The target was the Ser/Thr protein kinase RdoA (MazF antagonist) from an unclassified Paenibacillus.

Target sequence: MIPSNFVFHEQEARAIDFGACGFGYYLFDLGWTLSYIHPAFRDQLLESYTQQFDLPHNYVQRLEGFFVAAQLETMNFWLGLPEANEWLPCHISKLARREFKRYVNKEEFLFSGTPYWE

Starting minibinder sequence: MSDEARERLAFVERETRRLRELADQADLSDEELMYLFVEAVIAIMEAIEAMMSPDLSEEERERARESFRELREIYRRLLERAMRS

Computed backbone of the complex, before any changes:
């Protein structure tokens, strides 16, 4: 399933919400959003975001971690659909052994990652 | 091929034990917390692959499911901490 339900609600109206919860919740929502768009557009989205919001130093490391969380939740959803999830082990091999391995080796991956649907 | 699947299961079980011990440490820096969190996600992903592996016995796949359940709980606690930071 291509993520046709992409939502930007957190970006448009959430300055008040973020004041009480810290940047962790904000970066989680942004990471989730980035997980549903093609890697070629992630720079554009992030640039738009950073023009509207001051982000903490080293935000990319946290953002990538939250992107990882979004990918896991997507995999968990598909794990519950055995008739439609034969692709899942191959997808895991791409992410866990390439992109996420780069992350734990202190390398950035977000803008060169494999789209979820590929 | 079947050796890879069993090595994957062994990795999953080792990481579950290691992460069980580390996940409740109160003095993790924000950076350390994120690395530990992602290590938990990688272990969960390897557990999913083990659960789906045709090269493992049903008993071995059930061990992977047990680790998956525990790793999901560890992941949830780490995520909550990461979001608060």
């Amino acid at each position: 399933m291509i993520p046709s339900n992409f939502v930007f609600h957190e970006q448009e109206a959430r300055a008040i919400d973020f004041g009480a919860c810290g940047f962790g919740y904000y970066l989680f929502d942004l990471g989730w959003t980035l997980s549903y768009i093609h890697p070629a557009f992630r720079d554009q989205l992030l640039e738009s975001y950073t023009q509207q919001f001051d982000l903490p130093h080293n935000y990319v490391q946290r953002l990538e971690g939250f992107f990882v969380a979004a990918q896991l939740e997507t995999m968990n959803f598909w794990l519950g659909l055995p008739e439609a999830n034969e692709w899942l082990p191959c997808h895991i091999s791409k992410l866990a052994r390439r992109e996420f391995k780069r992350y734990v080796n202190k390398e950035e991956f977000l803008f060169s990652g494999t789209p979820y649907w590929e | 091929m079947s050796d890879e699947a069993r090595e994957r299961l062994a990795f999953v079980e080792r990481e579950t034990r290691r992460l069980r011990e580390l996940a409740d440490q109160a003095d993790l820096s924000d950076e350390e917390l994120m690395y530990l969190f992602v290590e938990a996600v990688i272990a969960i992903m390897e557990a999913i692959e083990a659960m789906m592996s045709p090269d493992l016995s049903e008993e071995e796949r059930e061990r992977a499911r047990e680790s998956f359940r525990e790793l999901r709980e560890i992941y949830r606690r780490l995520l909550e901490r990461a979001m608060r930071s």

All structures and all effects of sequence changes were computed predictions, not measurements.

## Trial 1: positions 49 and 75

The starting design, the first template, received leucine in place of Glu49 and arginine in place of Tyr75. Glu49 had touched the target's Pro89 and formed a salt bridge with its Arg97; Tyr75 had packed on the target's Leu72 and hydrogen-bonded to its Glu73.

The predicted verdict was strongly detrimental. No reliable complex emerged, so neither mutation could be singled out.

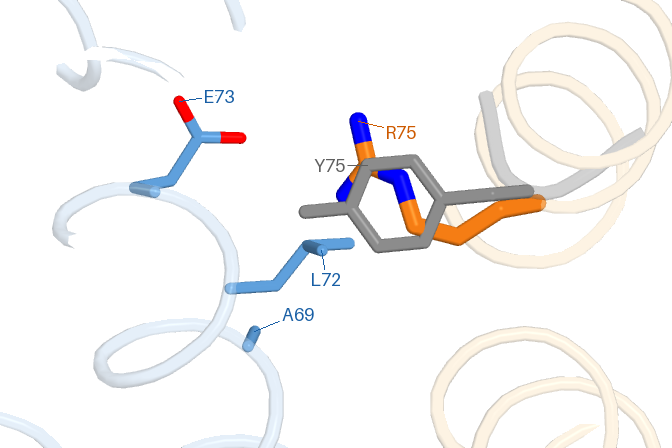
Arginine in place of Tyr75, with old side chain gray, new side chain orange, and the target's Ala69, Leu72 and Glu73 blue. Dashes in these pictures mark polar contacts in a single prediction; the text follows the consensus of the predictions, so the two can differ.

## Trial 2: positions 35 and 72

This variant had tryptophan in place of Tyr35, which lay against the target's Tyr103, Val104 and Lys106, and lysine in place of Arg72, which paired with the target's Glu73.

It performed far worse than the template in the prediction, with no dependable placement. Keeping aromatic character and positive charge had not been enough.

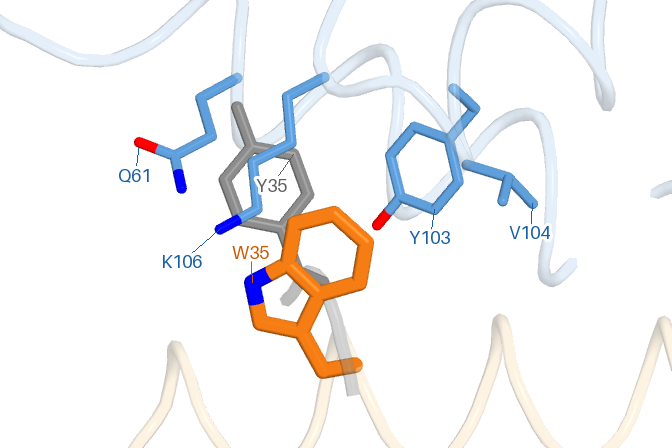
Tryptophan in place of Tyr35, beside the target's Tyr103, Val104 and Lys106.

## Trial 3: positions 34 and 35

The second helix took valine in place of Met34 and methionine in place of Tyr35. Met34 had rested on the target's Gln61, Arg62 and Gly65, and Tyr35 on its Tyr103, Val104 and Lys106.

The mutations were predicted to make the design bind far worse. Its position was uncertain, but shrinking two neighbors may have removed too much packing.

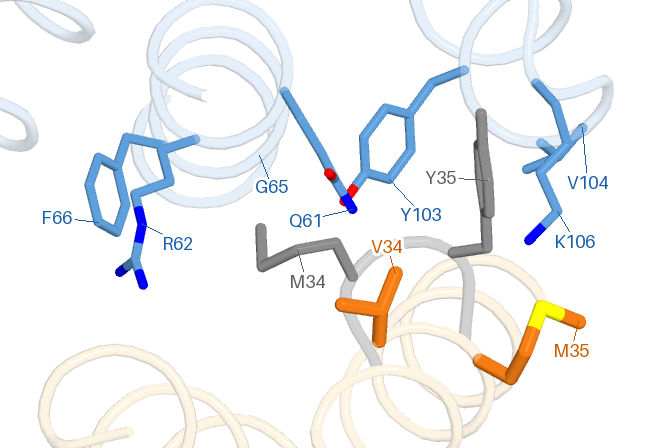
Valine in place of Met34 and methionine in place of Tyr35, with the target's Gln61, Arg62, Gly65 and Tyr103.

## Trial 4: positions 41 and 46

Glutamine in place of Val41 came with proline in place of Glu46. Val41 had contacted the target's Val68 and Leu72, while Glu46 had paired with its Arg97.

Predicted affinity came out far behind the template, without a trustworthy pose. An amide on a hydrophobic patch or a proline disrupting the helix could each have been responsible.

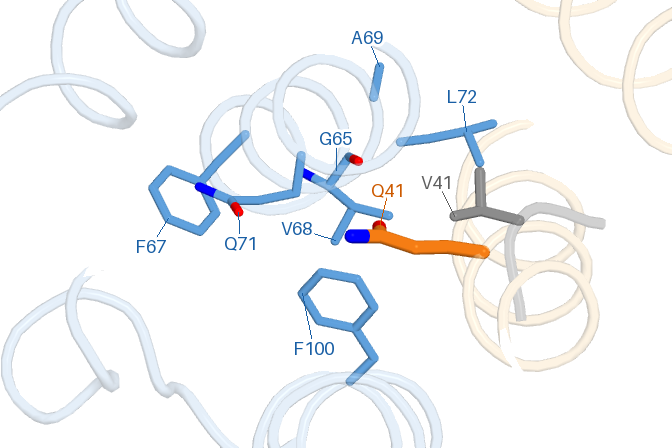
Glutamine in place of Val41, overlaid on the template's pose near the target's Val68 and Leu72.

## Trial 5: positions 8 and 83

The binder received tyrosine in place of Arg8, which sat near the like-charged Arg97 of the target, and phenylalanine in place of Met83. Met83 had packed on the target's Tyr25, Phe28 and Phe66, with a backbone hydrogen bond to Tyr25.

This pushed predicted binding sharply downward. No convincing complex formed, though a rigid ring may have fitted poorly among those aromatics.

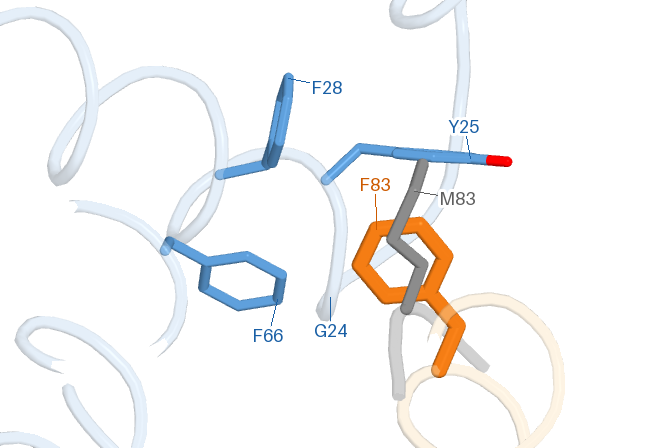
Phenylalanine in place of Met83, among the target's Tyr25, Phe28 and Phe66.

## Trial 6: positions 34 and 41

The mutations were isoleucine in place of Met34, next to the target's Gln61, Arg62 and Gly65, and alanine in place of Val41, next to its Val68 and Leu72.

According to the model, they likely diminished binding greatly. The binder could not be placed reliably; both side chains had lost reach, which perhaps loosened the fit.

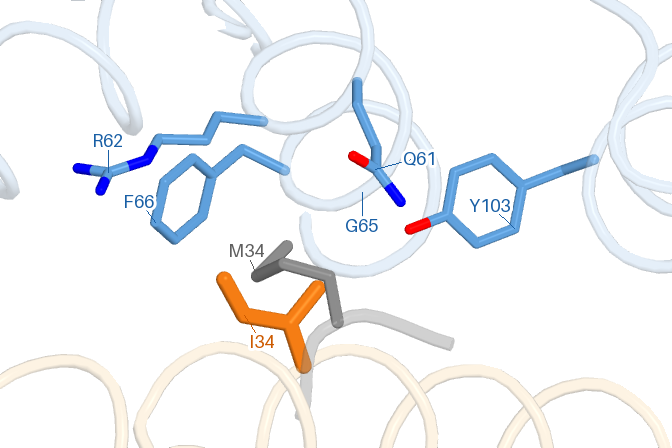
Isoleucine in place of Met34, near the target's Gln61, Arg62 and Gly65.

## Trial 7: positions 46 and 49

This trial put arginine in place of both Glu46 and Glu49. Each had formed a salt bridge with the target's Arg97, and Glu49 had also touched its Pro89.

The computed verdict was severely detrimental, with no credible pose. Two new positive charges facing the target's Arg97 plausibly caused repulsion.

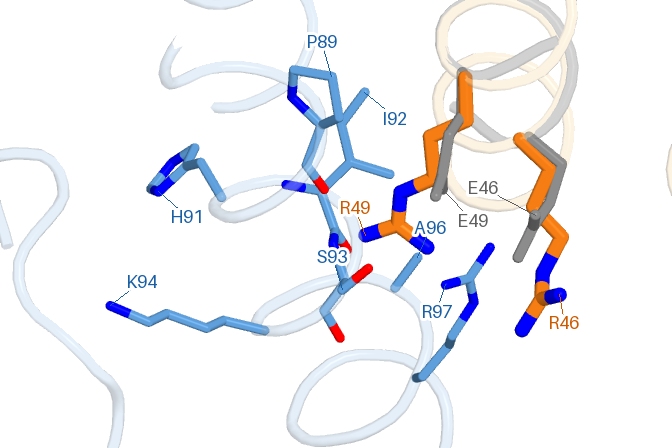
Arginines in place of Glu46 and Glu49, overlaid on the template's pose near the target's Pro89, Ser93 and Arg97.

## Trial 8: positions 68 and 72

The third helix took tyrosine in place of Phe68, which packed on the target's Leu79, and methionine in place of Arg72, which paired with its Glu73.

The variant performed better than the template in the prediction and replaced it. Tyr68 kept its packing and hydrogen-bonded to the target's Asn76, against which Met72 also settled. Engaging that asparagine apparently outweighed the lost salt bridge, although the credit could not be divided.

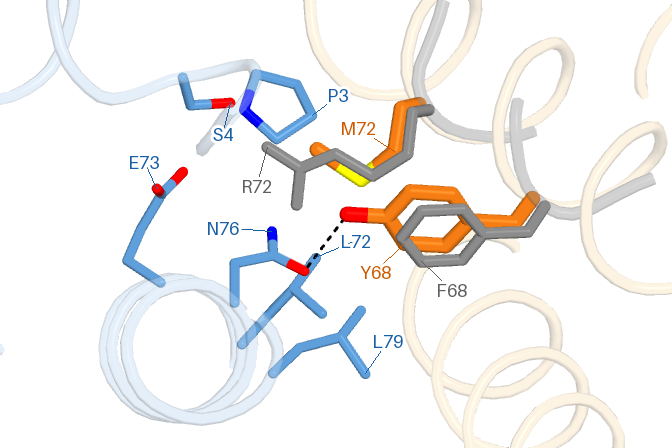
Tyrosine in place of Phe68 and methionine in place of Arg72, with the target's Glu73, Asn76 and Leu79.

## Trial 9: positions 30 and 49

Isoleucine in place of Asp30, which had no consistent target contact, accompanied glutamine in place of Glu49, the partner of the target's Pro89 and Arg97.

The pair was predicted to make the design bind better, and it became the template. Ile30 packed against the target's Arg62. Gln49 touched the target's Pro89 and Ile92 and hydrogen-bonded to its Ser93 and the Pro89 backbone. An amide can donate a hydrogen bond to a backbone carbonyl, as a carboxylate cannot, which may have helped. The salt bridges from binder positions 46 and 49 both disappeared, so they seemed dispensable.

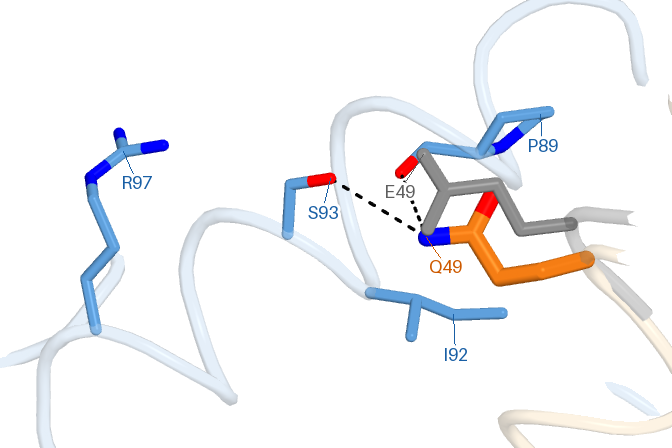
Glutamine in place of Glu49, with the target's Pro89, Ile92, Ser93 and Arg97.

## Trial 10: positions 42 and 83

Next came methionine in place of Ile42, which touched the target's Phe100, and leucine in place of Met83, which lay among its Tyr25, Phe28 and Phe66.

Predicted affinity came out ahead, and both mutations entered the template. Met42 reached the target's Tyr103 as well as Phe100, while Leu83 preserved the earlier packing and backbone hydrogen bond. The longer side chain at 42 may have covered the aromatic surface better, but it was never tested alone.

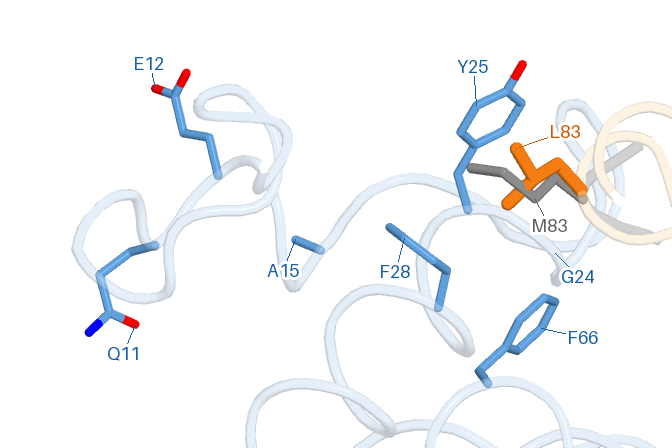
Leucine in place of Met83, among the target's Tyr25, Phe28 and Phe66.

## Trial 11: positions 68 and 72

The binder received histidine in place of Tyr68 and alanine in place of Met72. Both old residues had contacted the target's Asn76, and Tyr68 also its Leu79.

The change drove predicted binding steeply downward. His68 still touched the target's Leu79 but lost the hydrogen bond, and Ala72 made no lasting contact. Both were probably too short to engage the target's Asn76.

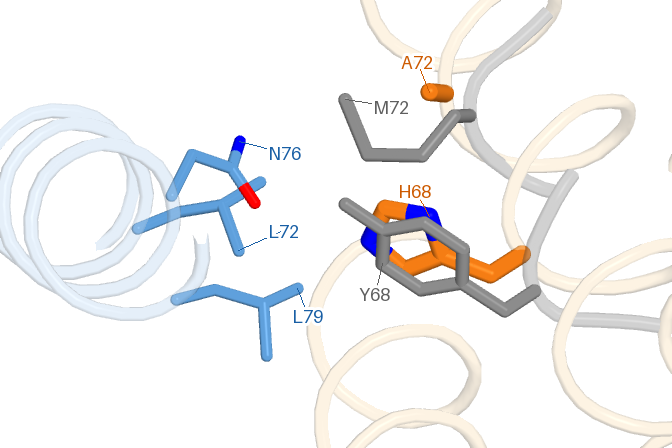
Histidine in place of Tyr68 and alanine in place of Met72, near the target's Asn76 and Leu79.

## Trial 12: positions 30 and 68

This variant had alanine in place of Ile30, which rested on the target's Arg62, and arginine in place of Tyr68, which engaged its Asn76 and Leu79.

The model suggested that binding was likely diminished. Arg68 kept both contacts, whereas Ala30 only grazed the target's Asn58 and Gln61, and the binder's Glu31 lost its hydrogen bond to Asn58. Reduced packing at position 30 was a plausible cause, though arginine could not be cleared.

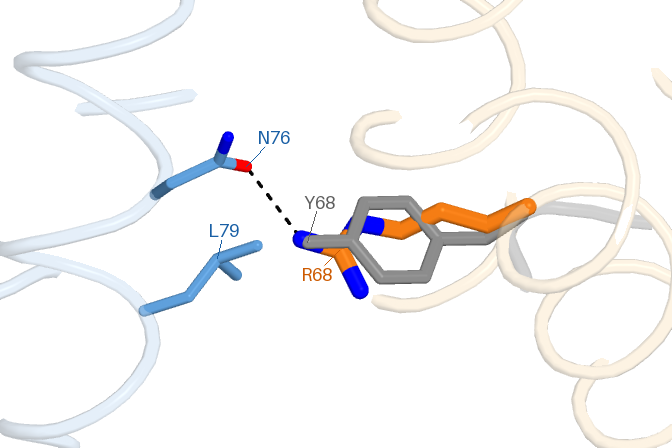
Arginine in place of Tyr68, beside the target's Asn76 and Leu79.

## Trial 13: positions 31 and 38

Alanine in place of Glu31 was paired with threonine in place of Val38. Glu31 had hydrogen-bonded to the target's His57, Asn58 and Gln61; Val38 had packed on its Val68 and Tyr103.

The prediction judged this strongly detrimental. The binder shifted: Ala31 lost contact, and Thr38 left the target's Val68 to lie on its Tyr103 and Val104. Removing a polar anchor while adding a hydroxyl to a hydrophobic patch probably unseated the helix.

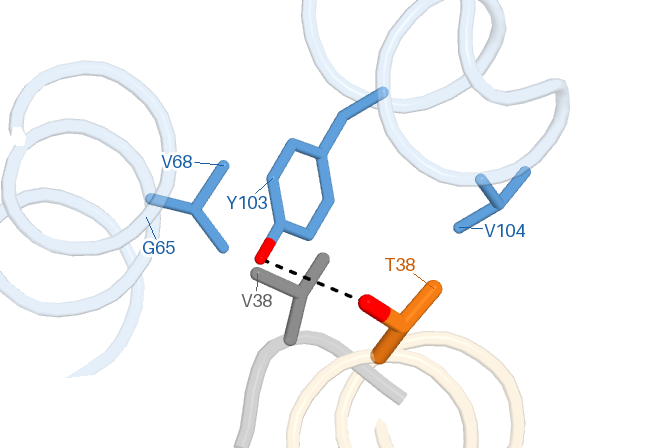
Threonine in place of Val38, with the target's Val68, Tyr103 and Val104.

## Trial 14: positions 34 and 85

The mutations were leucine in place of Met34, which spanned the target's Gln61, Arg62 and Gly65, and threonine in place of the terminal Ser85, whose backbone hydrogen-bonded to that arginine.

The variant performed far worse than the template in the model. Leu34 retained only the target's Gln61, Thr85 scarcely reached its Arg62, and the binder's Glu31 lost its hydrogen bonds. With the valine and isoleucine variants, this suggested that position 34 needed a long, unbranched side chain, although each had carried a second mutation.

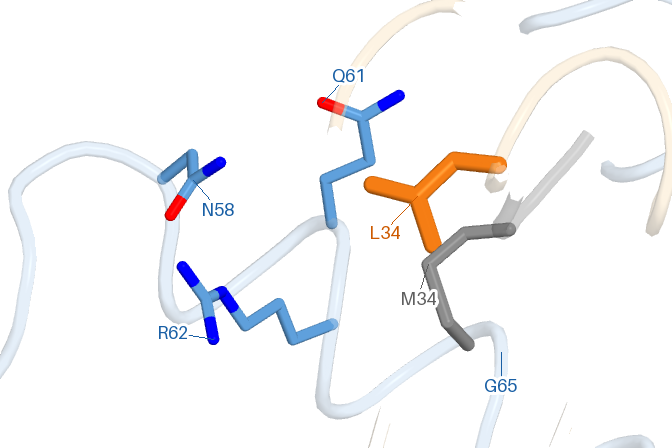
Leucine in place of Met34, near the target's Gln61, Arg62 and Gly65.

## Trial 15: positions 49 and 52

The second helix took aspartate in place of Gln49 and alanine in place of Met52. Gln49 had engaged the target's Pro89, Ile92 and Ser93, and Met52 its Asn85, Leu88 and Pro89.

These mutations were expected to make the design bind much worse. Neither shorter residue kept a stable contact, which probably released this end of the helix.

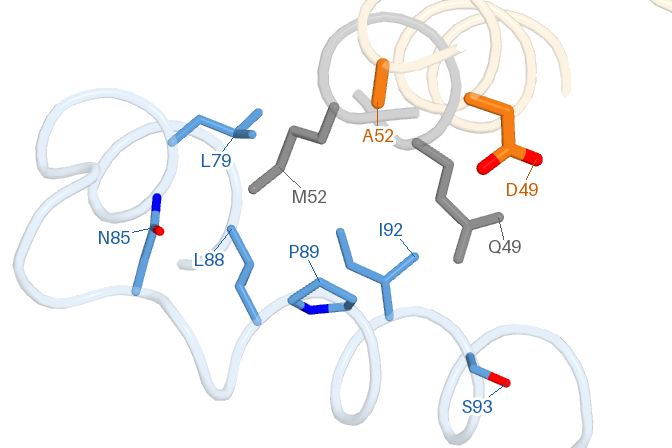
Aspartate in place of Gln49 and alanine in place of Met52, with the target's Asn85, Leu88, Pro89 and Ser93.

## Trial 16: positions 31 and 75

Lysine in place of Glu31 came with aspartate in place of Tyr75. Glu31 had bonded to the target's His57, Asn58 and Gln61; Tyr75 had covered its Ala69, Leu72 and Glu73, hydrogen-bonding to the last.

Computed affinity fell far behind the template. Lys31 merely packed on the target's Gln61, and Asp75 only brushed its Leu72. Lost hydrogen bonds and the missing ring were both likely contributors.

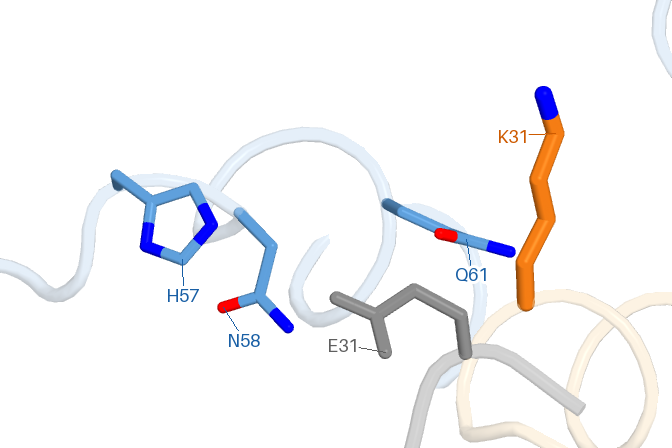
Lysine in place of Glu31, near the target's His57, Asn58 and Gln61.

## Trial 17: positions 35 and 85

This trial put tryptophan in place of both Tyr35, which packed on the target's Tyr103, and Ser85, whose backbone bonded to its Arg62.

Predicted binding moved sharply downward. Trp35 lay against the target's Lys106 instead of Tyr103, and Trp85 made only glancing contact with its Arg62. As in trial 2, tryptophan at 35 may have been too bulky, but the terminal hydrogen bond was also lost.

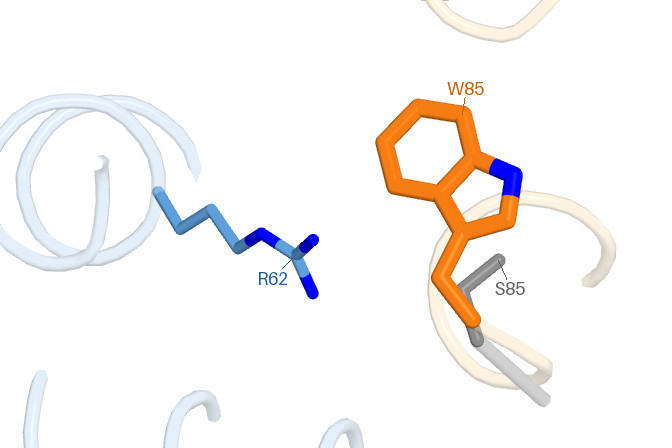
Tryptophan in place of Ser85, beside the target's Arg62.

## Trial 18: positions 37 and 82

The binder received tyrosine in place of Phe37, which contacted the target's Gly65, Phe66 and Ala69, and methionine in place of Ala82, which touched its Phe66.

According to the model, this likely had little effect on binding, and the template was retained. Tyr37 hydrogen-bonded to the backbone of the target's Gly65 and reached its Tyr103. Met82 made little contact, and the binder's Glu31 lost its hydrogen bonds, so gains and losses may have cancelled.

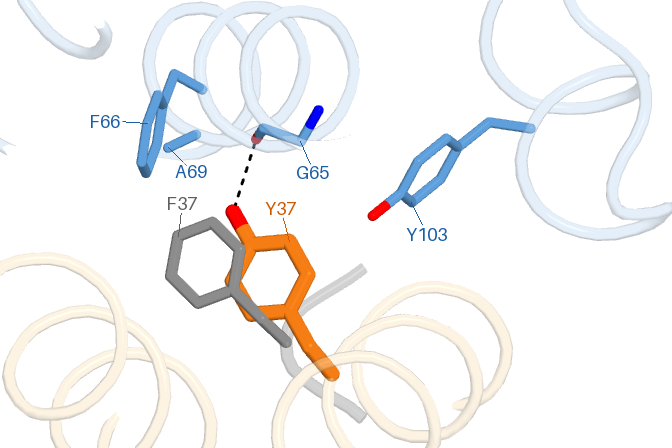
Tyrosine in place of Phe37, with the target's Gly65, Phe66, Ala69 and Tyr103.

## The final design and its interface

The best design came from trial 10 and carried Ile30, Met42, Gln49, Tyr68, Met72 and Leu83. It had a confidently modelled interface and was predicted to bind far better than the start.

Final sequence: MSDEARERLAFVERETRRLRELADQADLSIEELMYLFVEAVMAIMEAIQAMMSPDLSEEERERARESYRELMEIYRRLLERALRS

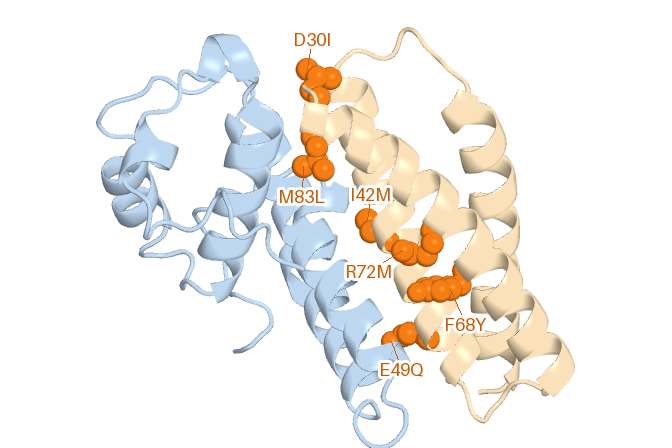
The final complex, with the target pale blue, the binder pale orange, and side chains differing from the start as orange spheres.

The predictions favored a largely hydrophobic second helix on the binder. Its Phe37, Val38, Val41, Met42, Met45 and Ile48 covered the target's surface around Val68, Leu72, Ile92, Phe100 and Tyr103. At one end, the preferred binder residues were Ile30 and the long Met34 against the target's Arg62, Glu31 as a hydrogen-bonding partner, and Tyr35 on the target's Tyr103. At the other, they were an amide at 49 and methionine at 52, both reaching the target's Pro89.

On the binder's third helix, the predictions favored Tyr68 and Met72 around the target's Asn76, tyrosine at 75 over its Leu72 and Glu73, and an aliphatic side chain at 83 in its aromatic cluster, followed by serine at the terminus.

They disfavored shortening these contact residues, branching at 34, tryptophan at 35, polar groups at 38 or 41, proline within the helix, and arginines facing the target's Arg97. Because mutations always came in pairs, each single-position preference remained an inference.